# Mutations in a minibinder against a DUF4399 domain-containing protein

The binder covered a surface of the target, a DUF4399 domain-containing protein, made mostly of loops, with a short helical segment and a little strand. This surface offered exposed backbone groups, histidines, lysines and a proline. The 88-residue minibinder met it with several strands and their acidic connecting loops.

Target sequence: MKKFVQTSLLIPFLFAMGCAAQSGGMAGGEPPKVSAPAPQASVSQPGLTITQPRTMSDVPNEFEVCMDIQGYVVEPAKNGVNAGKGHHHLLVDVGLPADLSQPLAKDEHHIHMGDGSTCKTLKLDNGQHTITAVFAQGNHVPYNPPVTAAITVKVGPAS

Starting binder sequence: PYYFYVADDDDDDDVVFVLDPEKGTLTVFSYDEDEDNDGPKTYELDDSFKSITKKYTSKLGENLKVFLDGVELSSIEDMLDKMEELIQ

A model of the two together, with the target as the first chain:
Amino acid sequence: MKKFVQTSLLIPFLFAMGCAAQSGGMAGGEPPKVSAPAPQASVSQPGLTITQPRTMSDVPNEFEVCMDIQGYVVEPAKNGVNAGKGHHHLLVDVGLPADLSQPLAKDEHHIHMGDGSTCKTLKLDNGQHTITAVFAQGNHVPYNPPVTAAITVKVGPAS
Amino acid sequence: PYYFYVADDDDDDDVVFVLDPEKGTLTVFSYDEDEDNDGPKTYELDDSFKSITKKYTSKLGENLKVFLDGVELSSIEDMLDKMEELIQ
Repeated sequence: MKKFVQTSLLIPFLFAMGCAAQSGGMAGGEPPKVSAPAPQASVSQPGLTITQPRTMSDVPNEFEVCMDIQGYVVEPAKNGVNAGKGHHHLLVDVGLPADLSQPLAKDEHHIHMGDGSTCKTLKLDNGQHTITAVFAQGNHVPYNPPVTAAITVKVGPAS
Repeated sequence: PYYFYVADDDDDDDVVFVLDPEKGTLTVFSYDEDEDNDGPKTYELDDSFKSITKKYTSKLGENLKVFLDGVELSSIEDMLDKMEELIQ
């Protein structure tokens, strides 16, 4: 007897399938309150919130996205890498990259707010878009664990 | 991998060099606020790493701050010396 391998039953309870899963989603079989409801603009929680627009709202083709963050300090990227500080990125119709050790790219789906602003005006085509805010270090590498929030918007001409 | 960050103190442009000696790559992430976005570029590490690095830093201004993994370096030349040291 040299050692014990205690393999806990490691079912990721965070089956990430919360209420957002389709067709009634949750099979049950786990305790209540395992997952939060679908993300929406939150208040008073540590972390990142998209304060406008509200998820699932109708927005014009040009609209402003604003963030609030708790527990971190927003500063320009040019201040360098400082613990607990950073700036926002917006990911449009793409998710976080699998490798969080890499800087976030800058391309048509990855929008950089390196001046330390907390709001950004987007111009998007008609249709449904997902917007994910990510708080990153000065060198554009996300924090680990990631500090994010996401919404979905319905973009179209103002009626 | 090692993260070299070069910030232009005069505007909001900057660049990150991700040096990965284990993979033998140098990946460049450019954040030019005024240019089209075409994503990062990955290069094989070889004797051209200095010219690649200078290609991207020459697009920035004259007042630069340089960091290795969050620790400020004295100059671009110091950064190049550090890169060369780490490639060995």

All structures and binding outcomes described here were computed predictions, and none came from an experiment. Each step was made from, and compared with, the parent, meaning the best design up to that point.

## Step 1: Asp14Glu

The predicted effect of Asp14Glu was neutral, and the starting design remained the parent. On the binder's second strand, Asp14 had hydrogen-bonded to target His140 and rested against it. The longer glutamate kept the bond but not the packing, and binder Tyr5 lost its bond to the backbone of target Gly138, without evident cost.

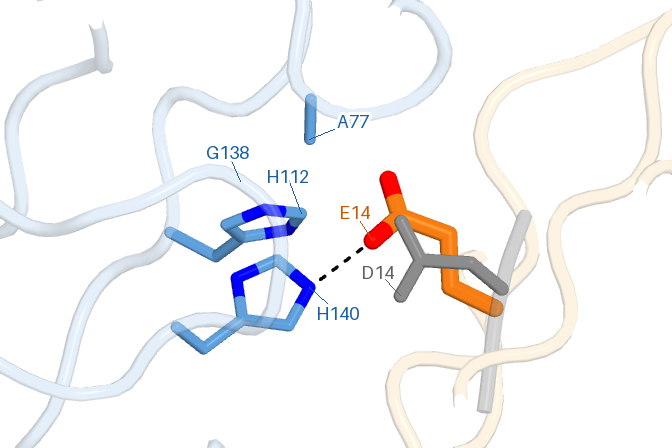
Asp14Glu, with the old side chain in gray, the new one in orange, and target Ala77, His112, Gly138 and His140 in blue. These views use one predicted model apiece and draw its polar contacts as dashes; the text goes by what most predictions agree on, which may be fewer bonds.

## Step 2: Asp14His + Val16Glu

Asp14His + Val16Glu had a strongly negative predicted effect and was dropped. The variant could not be placed reliably on the target. In the parent, Val16 lay against target Pro103 and Asn139, while Asp14 bonded to target His140. A charge beside the proline ring may have been unfavorable, but either mutation could have been responsible.

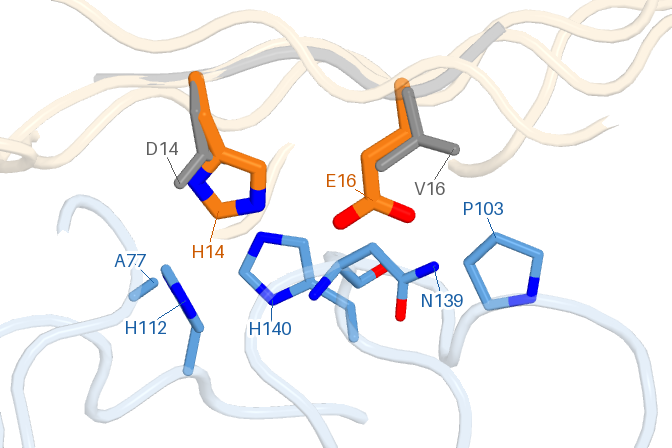
Asp14His + Val16Glu laid onto the parent's pose, near target Pro103, Asn139 and His140.

## Step 3: Phe67Tyr

Phe67Tyr left predicted binding about the same and was not kept. Both rings, on the binder's fifth strand, lay against target Gly80, and the added hydroxyl found no partner on the target.

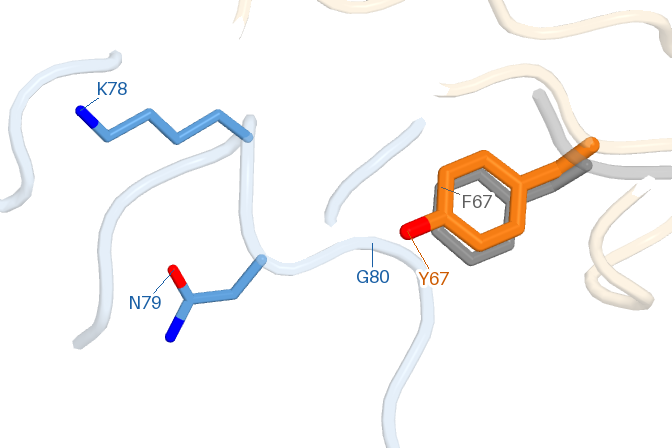
Phe67Tyr beside target Lys78, Asn79 and Gly80.

## Step 4: Asp9Leu

With Asp9Leu the predicted effect was positive, and the variant became the parent. The backbone of this binder loop residue had hydrogen-bonded to target Lys78, whereas leucine only grazed the lysine in this model, so the contacts did not explain the gain. Later models showed Leu9 both making the backbone bond and packing against Lys78, suggesting that it suited the lysine's hydrocarbon stem.

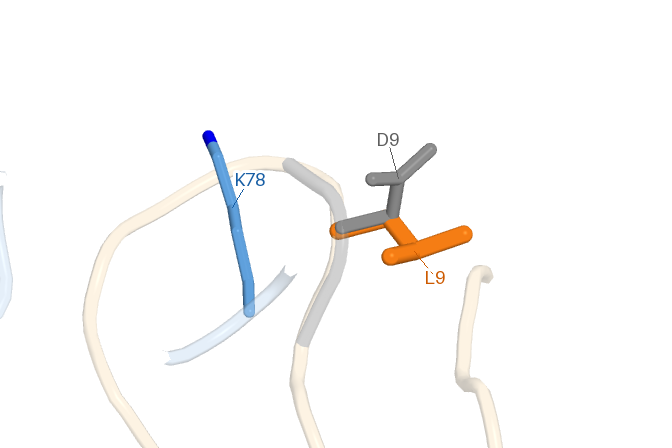
Asp9Leu beside target Lys78.

## Step 5: Glu33His

Glu33His made no appreciable difference to the prediction, so the parent stood. Binder loop residue Glu33 had hydrogen-bonded to target His112, while histidine merely brushed target Lys106. Binder Asn37 also lost a bond to that lysine. Neither bond appeared essential.

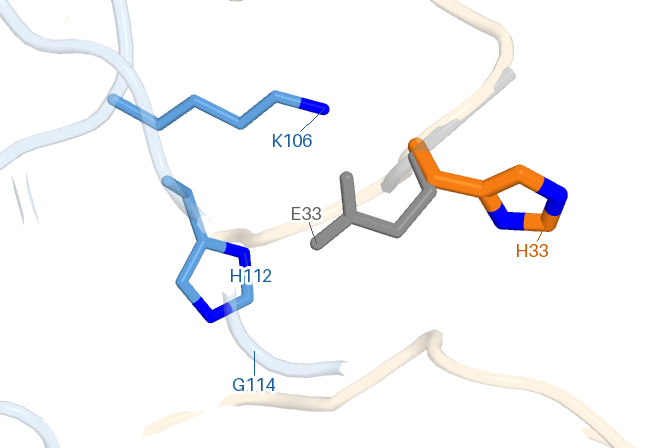
Glu33His with target Lys106, His112 and Gly114.

## Step 6: Asp11Arg

The charge reversal Asp11Arg was predicted to be neutral and was set aside. The binder's loop aspartate had scarcely reached target Lys78, and arginine made no lasting contact, consistent with a position at the fringe of the interface.

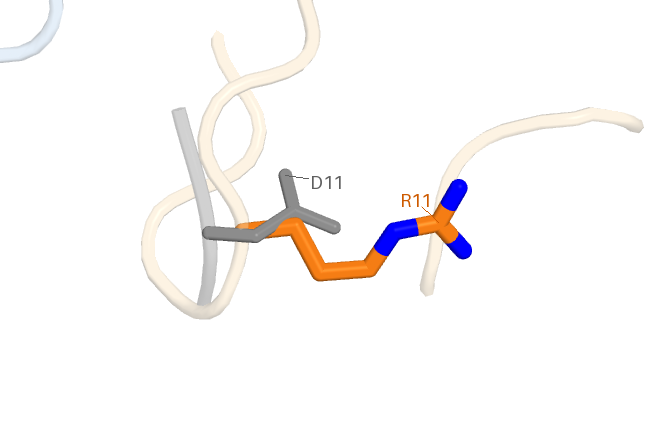
Asp11Arg, with no target residue close enough to be drawn.

## Step 7: Asp38Asn

Asp38Asn had a positive predicted effect and joined Leu9 in the parent. Aspartate in this binder loop had made only glancing contact with target Lys106. Asparagine packed against the lysine, and their backbones formed a hydrogen bond, although binder Asn37 lost its own bond to Lys106. Removing a charge from this acidic loop may have let its main chain settle closer to the target.

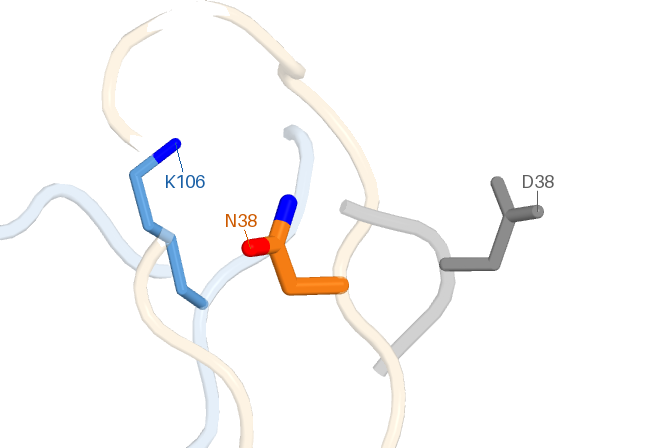
Asp38Asn beside target Lys106.

## Step 8: Ser30Ala

The prediction was essentially unchanged by Ser30Ala, which was not adopted. On the binder's third strand, both residues only skimmed target Lys106, so the hydroxyl seemed to contribute little.

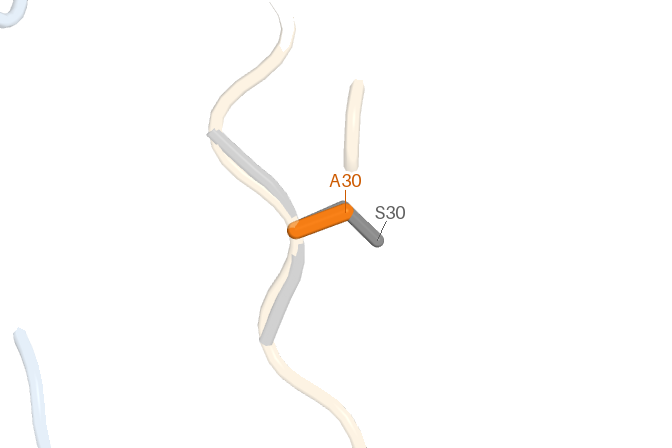
Ser30Ala, with the old binder laid onto the new pose and no target residue near enough to draw.

## Step 9: Tyr31Met

The predicted effect of Tyr31Met was strongly negative, and tyrosine stayed. From the binder's third strand, Tyr31 had hydrogen-bonded to the backbone of target Leu104 and packed against target Lys106, His112 and His140. Methionine reached those same side chains but had no hydroxyl for the bond.

Binder Asp32 and Glu35 also lost their backbone bonds to target Lys106, and Glu33 its bond to target His112. A new contact between binder Phe29 and target Gln102 did not compensate. The tyrosine probably helped to position the loop that followed it.

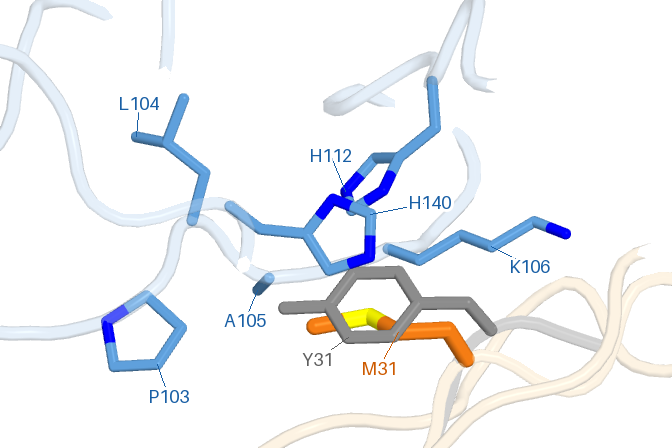
Tyr31Met among target Leu104, Lys106, His112 and His140.

## Step 10: Leu9Phe + Phe67Tyr

Leu9Phe + Phe67Tyr had a negative predicted effect and was discarded. Binder Phe9 still lay against target Lys78 but lacked the backbone bond that Leu9 made in the parent. Binder Tyr67 preserved the contact with target Gly80. Because Phe67Tyr alone had been neutral in an earlier parent, the bulky ring at position 9 was the likelier cause.

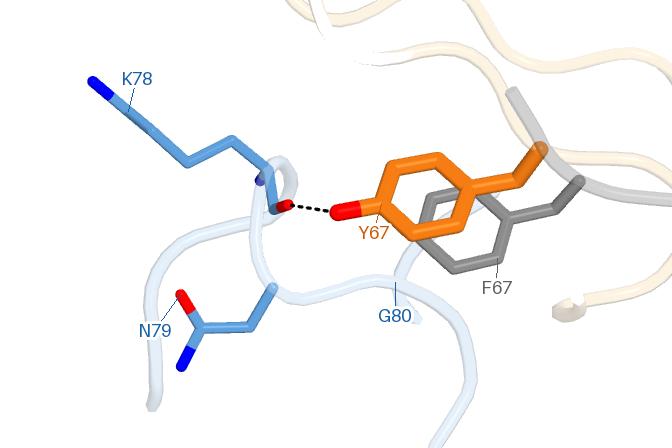
Phe67Tyr near target Lys78, Asn79 and Gly80.

## Step 11: Tyr5Gln + Asp11Ser

For Tyr5Gln + Asp11Ser the predicted effect was strongly positive, and both mutations were carried forward. On the binder's first strand, Gln5 retained tyrosine's hydrogen bonds to the backbones of target Ala77 and Gly138. It still packed against target Asn139, though no longer against those two residues. Binder Ser11 stayed marginal to target Lys78, and binder Pro40 gained a contact with target Ala105.

A slimmer, flexible amide may have satisfied the backbone groups more easily, and the loop may have benefited from carrying less charge. Neither mutation was tried alone, so the gain belonged to the pair.

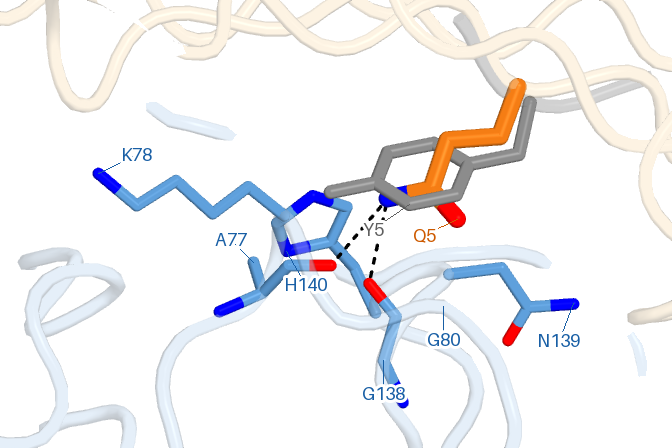
Tyr5Gln with target Ala77, Gly138 and Asn139.

## Step 12: Glu33Thr + Asp36Glu

Glu33Thr + Asp36Glu came out level with the parent in the prediction and was not retained. Binder Thr33 gave up the bond to target His112. Binder Glu36 reached target Glu108, adding packing but bringing like charges together, and the backbone of binder Ser11 gained a bond to target Lys78. These changes were either minor or offset one another.

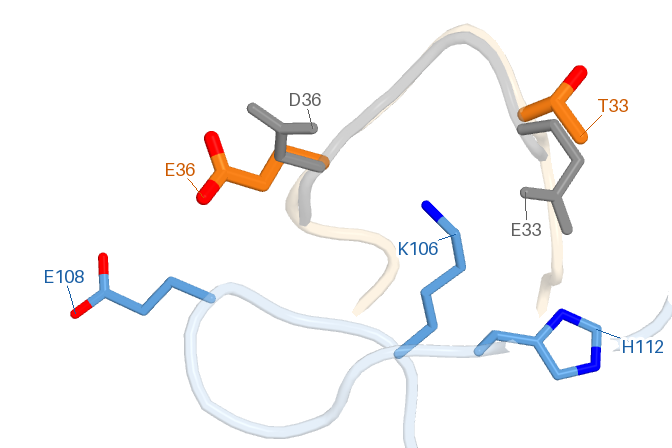
Glu33Thr + Asp36Glu with target Lys106, Glu108 and His112.

## Step 13: Gly39Thr + Thr57Val

No clear predicted effect followed from Gly39Thr + Thr57Val, and the parent was unchanged. Binder loop position 39 remained at the edge of target Lys106, while position 57, in the binder's first helix, had no persistent target contact before or after.

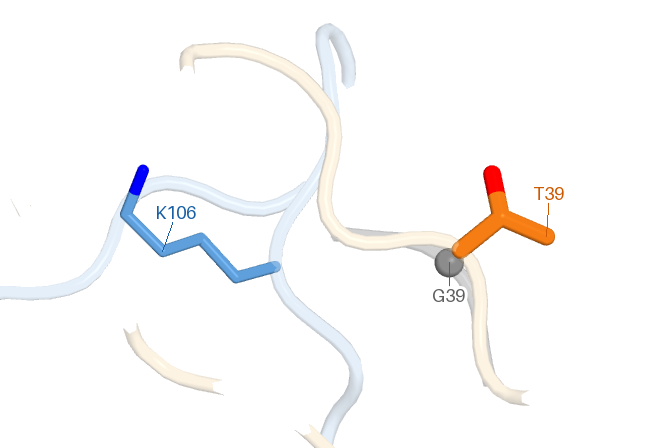
Gly39Thr near target Lys106.

## Step 14: Asp36Glu

On its own, Asp36Glu was neutral in the prediction and was left out. The binder's aspartate had lightly touched target Lys106, Asp107 and Glu108. Glutamate packed against Glu108, but contact between two acidic residues apparently offered little.

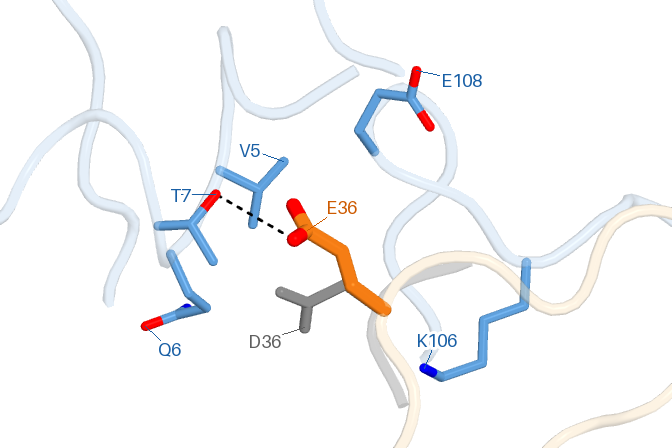
Asp36Glu, with the old binder laid onto the new pose, near target residues including Lys106 and Glu108.

## Step 15: Ser11Met

Ser11Met neither raised nor lowered predicted binding appreciably, so serine stayed. Despite its length, the binder's methionine hardly engaged target Lys78, and it found no hydrophobic patch to cover.

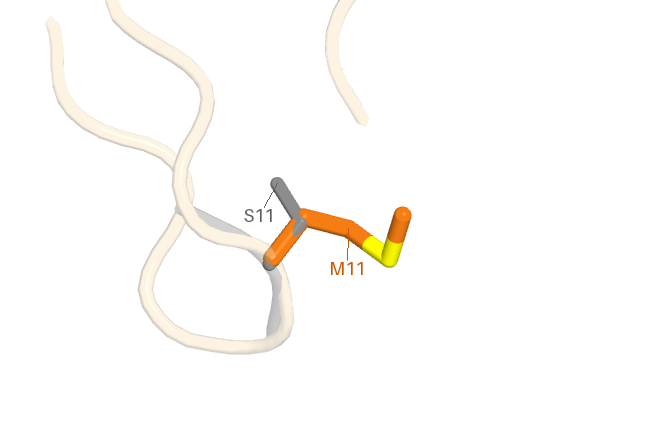
Ser11Met, with no target residue within drawing distance.

## Step 16: Tyr31Glu

Tyr31Glu produced a large negative predicted effect and was rejected. Glutamate kept contact with target Lys106 but lost the bond to target Leu104 and the packing against both histidines. Binder Asp32, Glu35 and Asn38 lost their backbone bonds to Lys106, which instead formed a salt bridge and a backbone bond with binder Asp14. As with methionine, removing the tyrosine seemed to unsettle the neighboring loop.

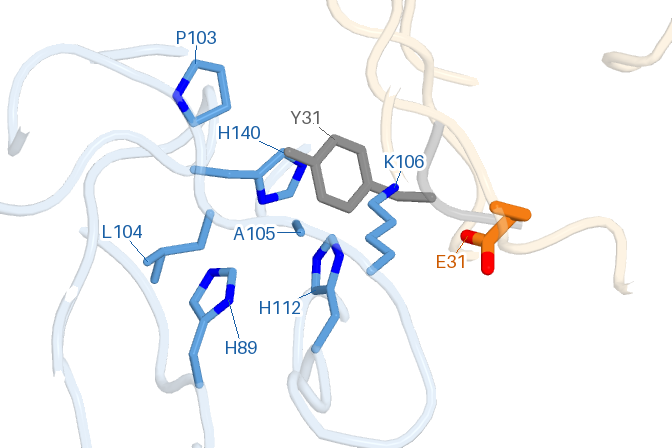
Tyr31Glu among target His89, Leu104, Lys106, His112 and His140.

## Step 17: Ser11Ala + Asn38Tyr

The predicted effect of Ser11Ala + Asn38Tyr was strongly negative, and the parent was retained. Binder Tyr38 lost asparagine's packing and main-chain bond with target Lys106, while Ala11 made no stable target contact. The earlier tolerance at position 11 cast suspicion on Tyr38, although no variant isolated it.

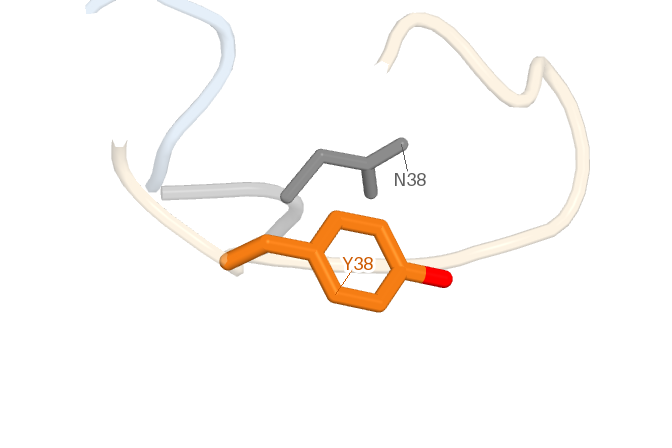
Asn38Tyr, with the old binder laid onto the new pose and no target residue close enough to show.

## Tyr5Gln + Asp9Leu + Asp11Ser + Asp38Asn

The best design overall came from step 11 and carried these four mutations. It ranked far above the start, and its interface was predicted with confidence.

Final binder sequence: PYYFQVADLDSDDDVVFVLDPEKGTLTVFSYDEDEDNNGPKTYELDDSFKSITKKYTSKLGENLKVFLDGVELSSIEDMLDKMEELIQ

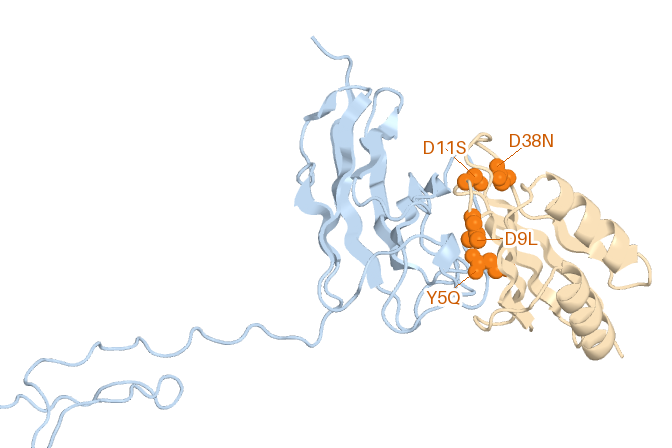
The whole final complex, with the target in pale blue, the binder in pale orange and side chains that differ from the start as orange spheres.

The predictions favored a binder that hydrogen-bonded to the target's exposed backbone. The clearest requirement was tyrosine at binder position 31, bonding to target Leu104 and packing against Lys106, His112 and His140. Asparagine was preferred at binder position 38, where the main chain paired with target Lys106, and leucine at position 9, beside target Lys78. Binder Gln5, bridging target Ala77 and Gly138, was favored together with Ser11. Binder Val16, Val18 and Phe29 gave target Pro103 a nonpolar cover, though their separate contributions were untested, and either acidic residue served at position 14 against target His140.

The predictions disfavored methionine or glutamate at binder position 31, His14 combined with Glu16, and the pairs that placed aromatic rings at 9 or 38. The substitutions tried at binder positions 30, 33, 36, 39, 57 and 67 offered no predicted advantage.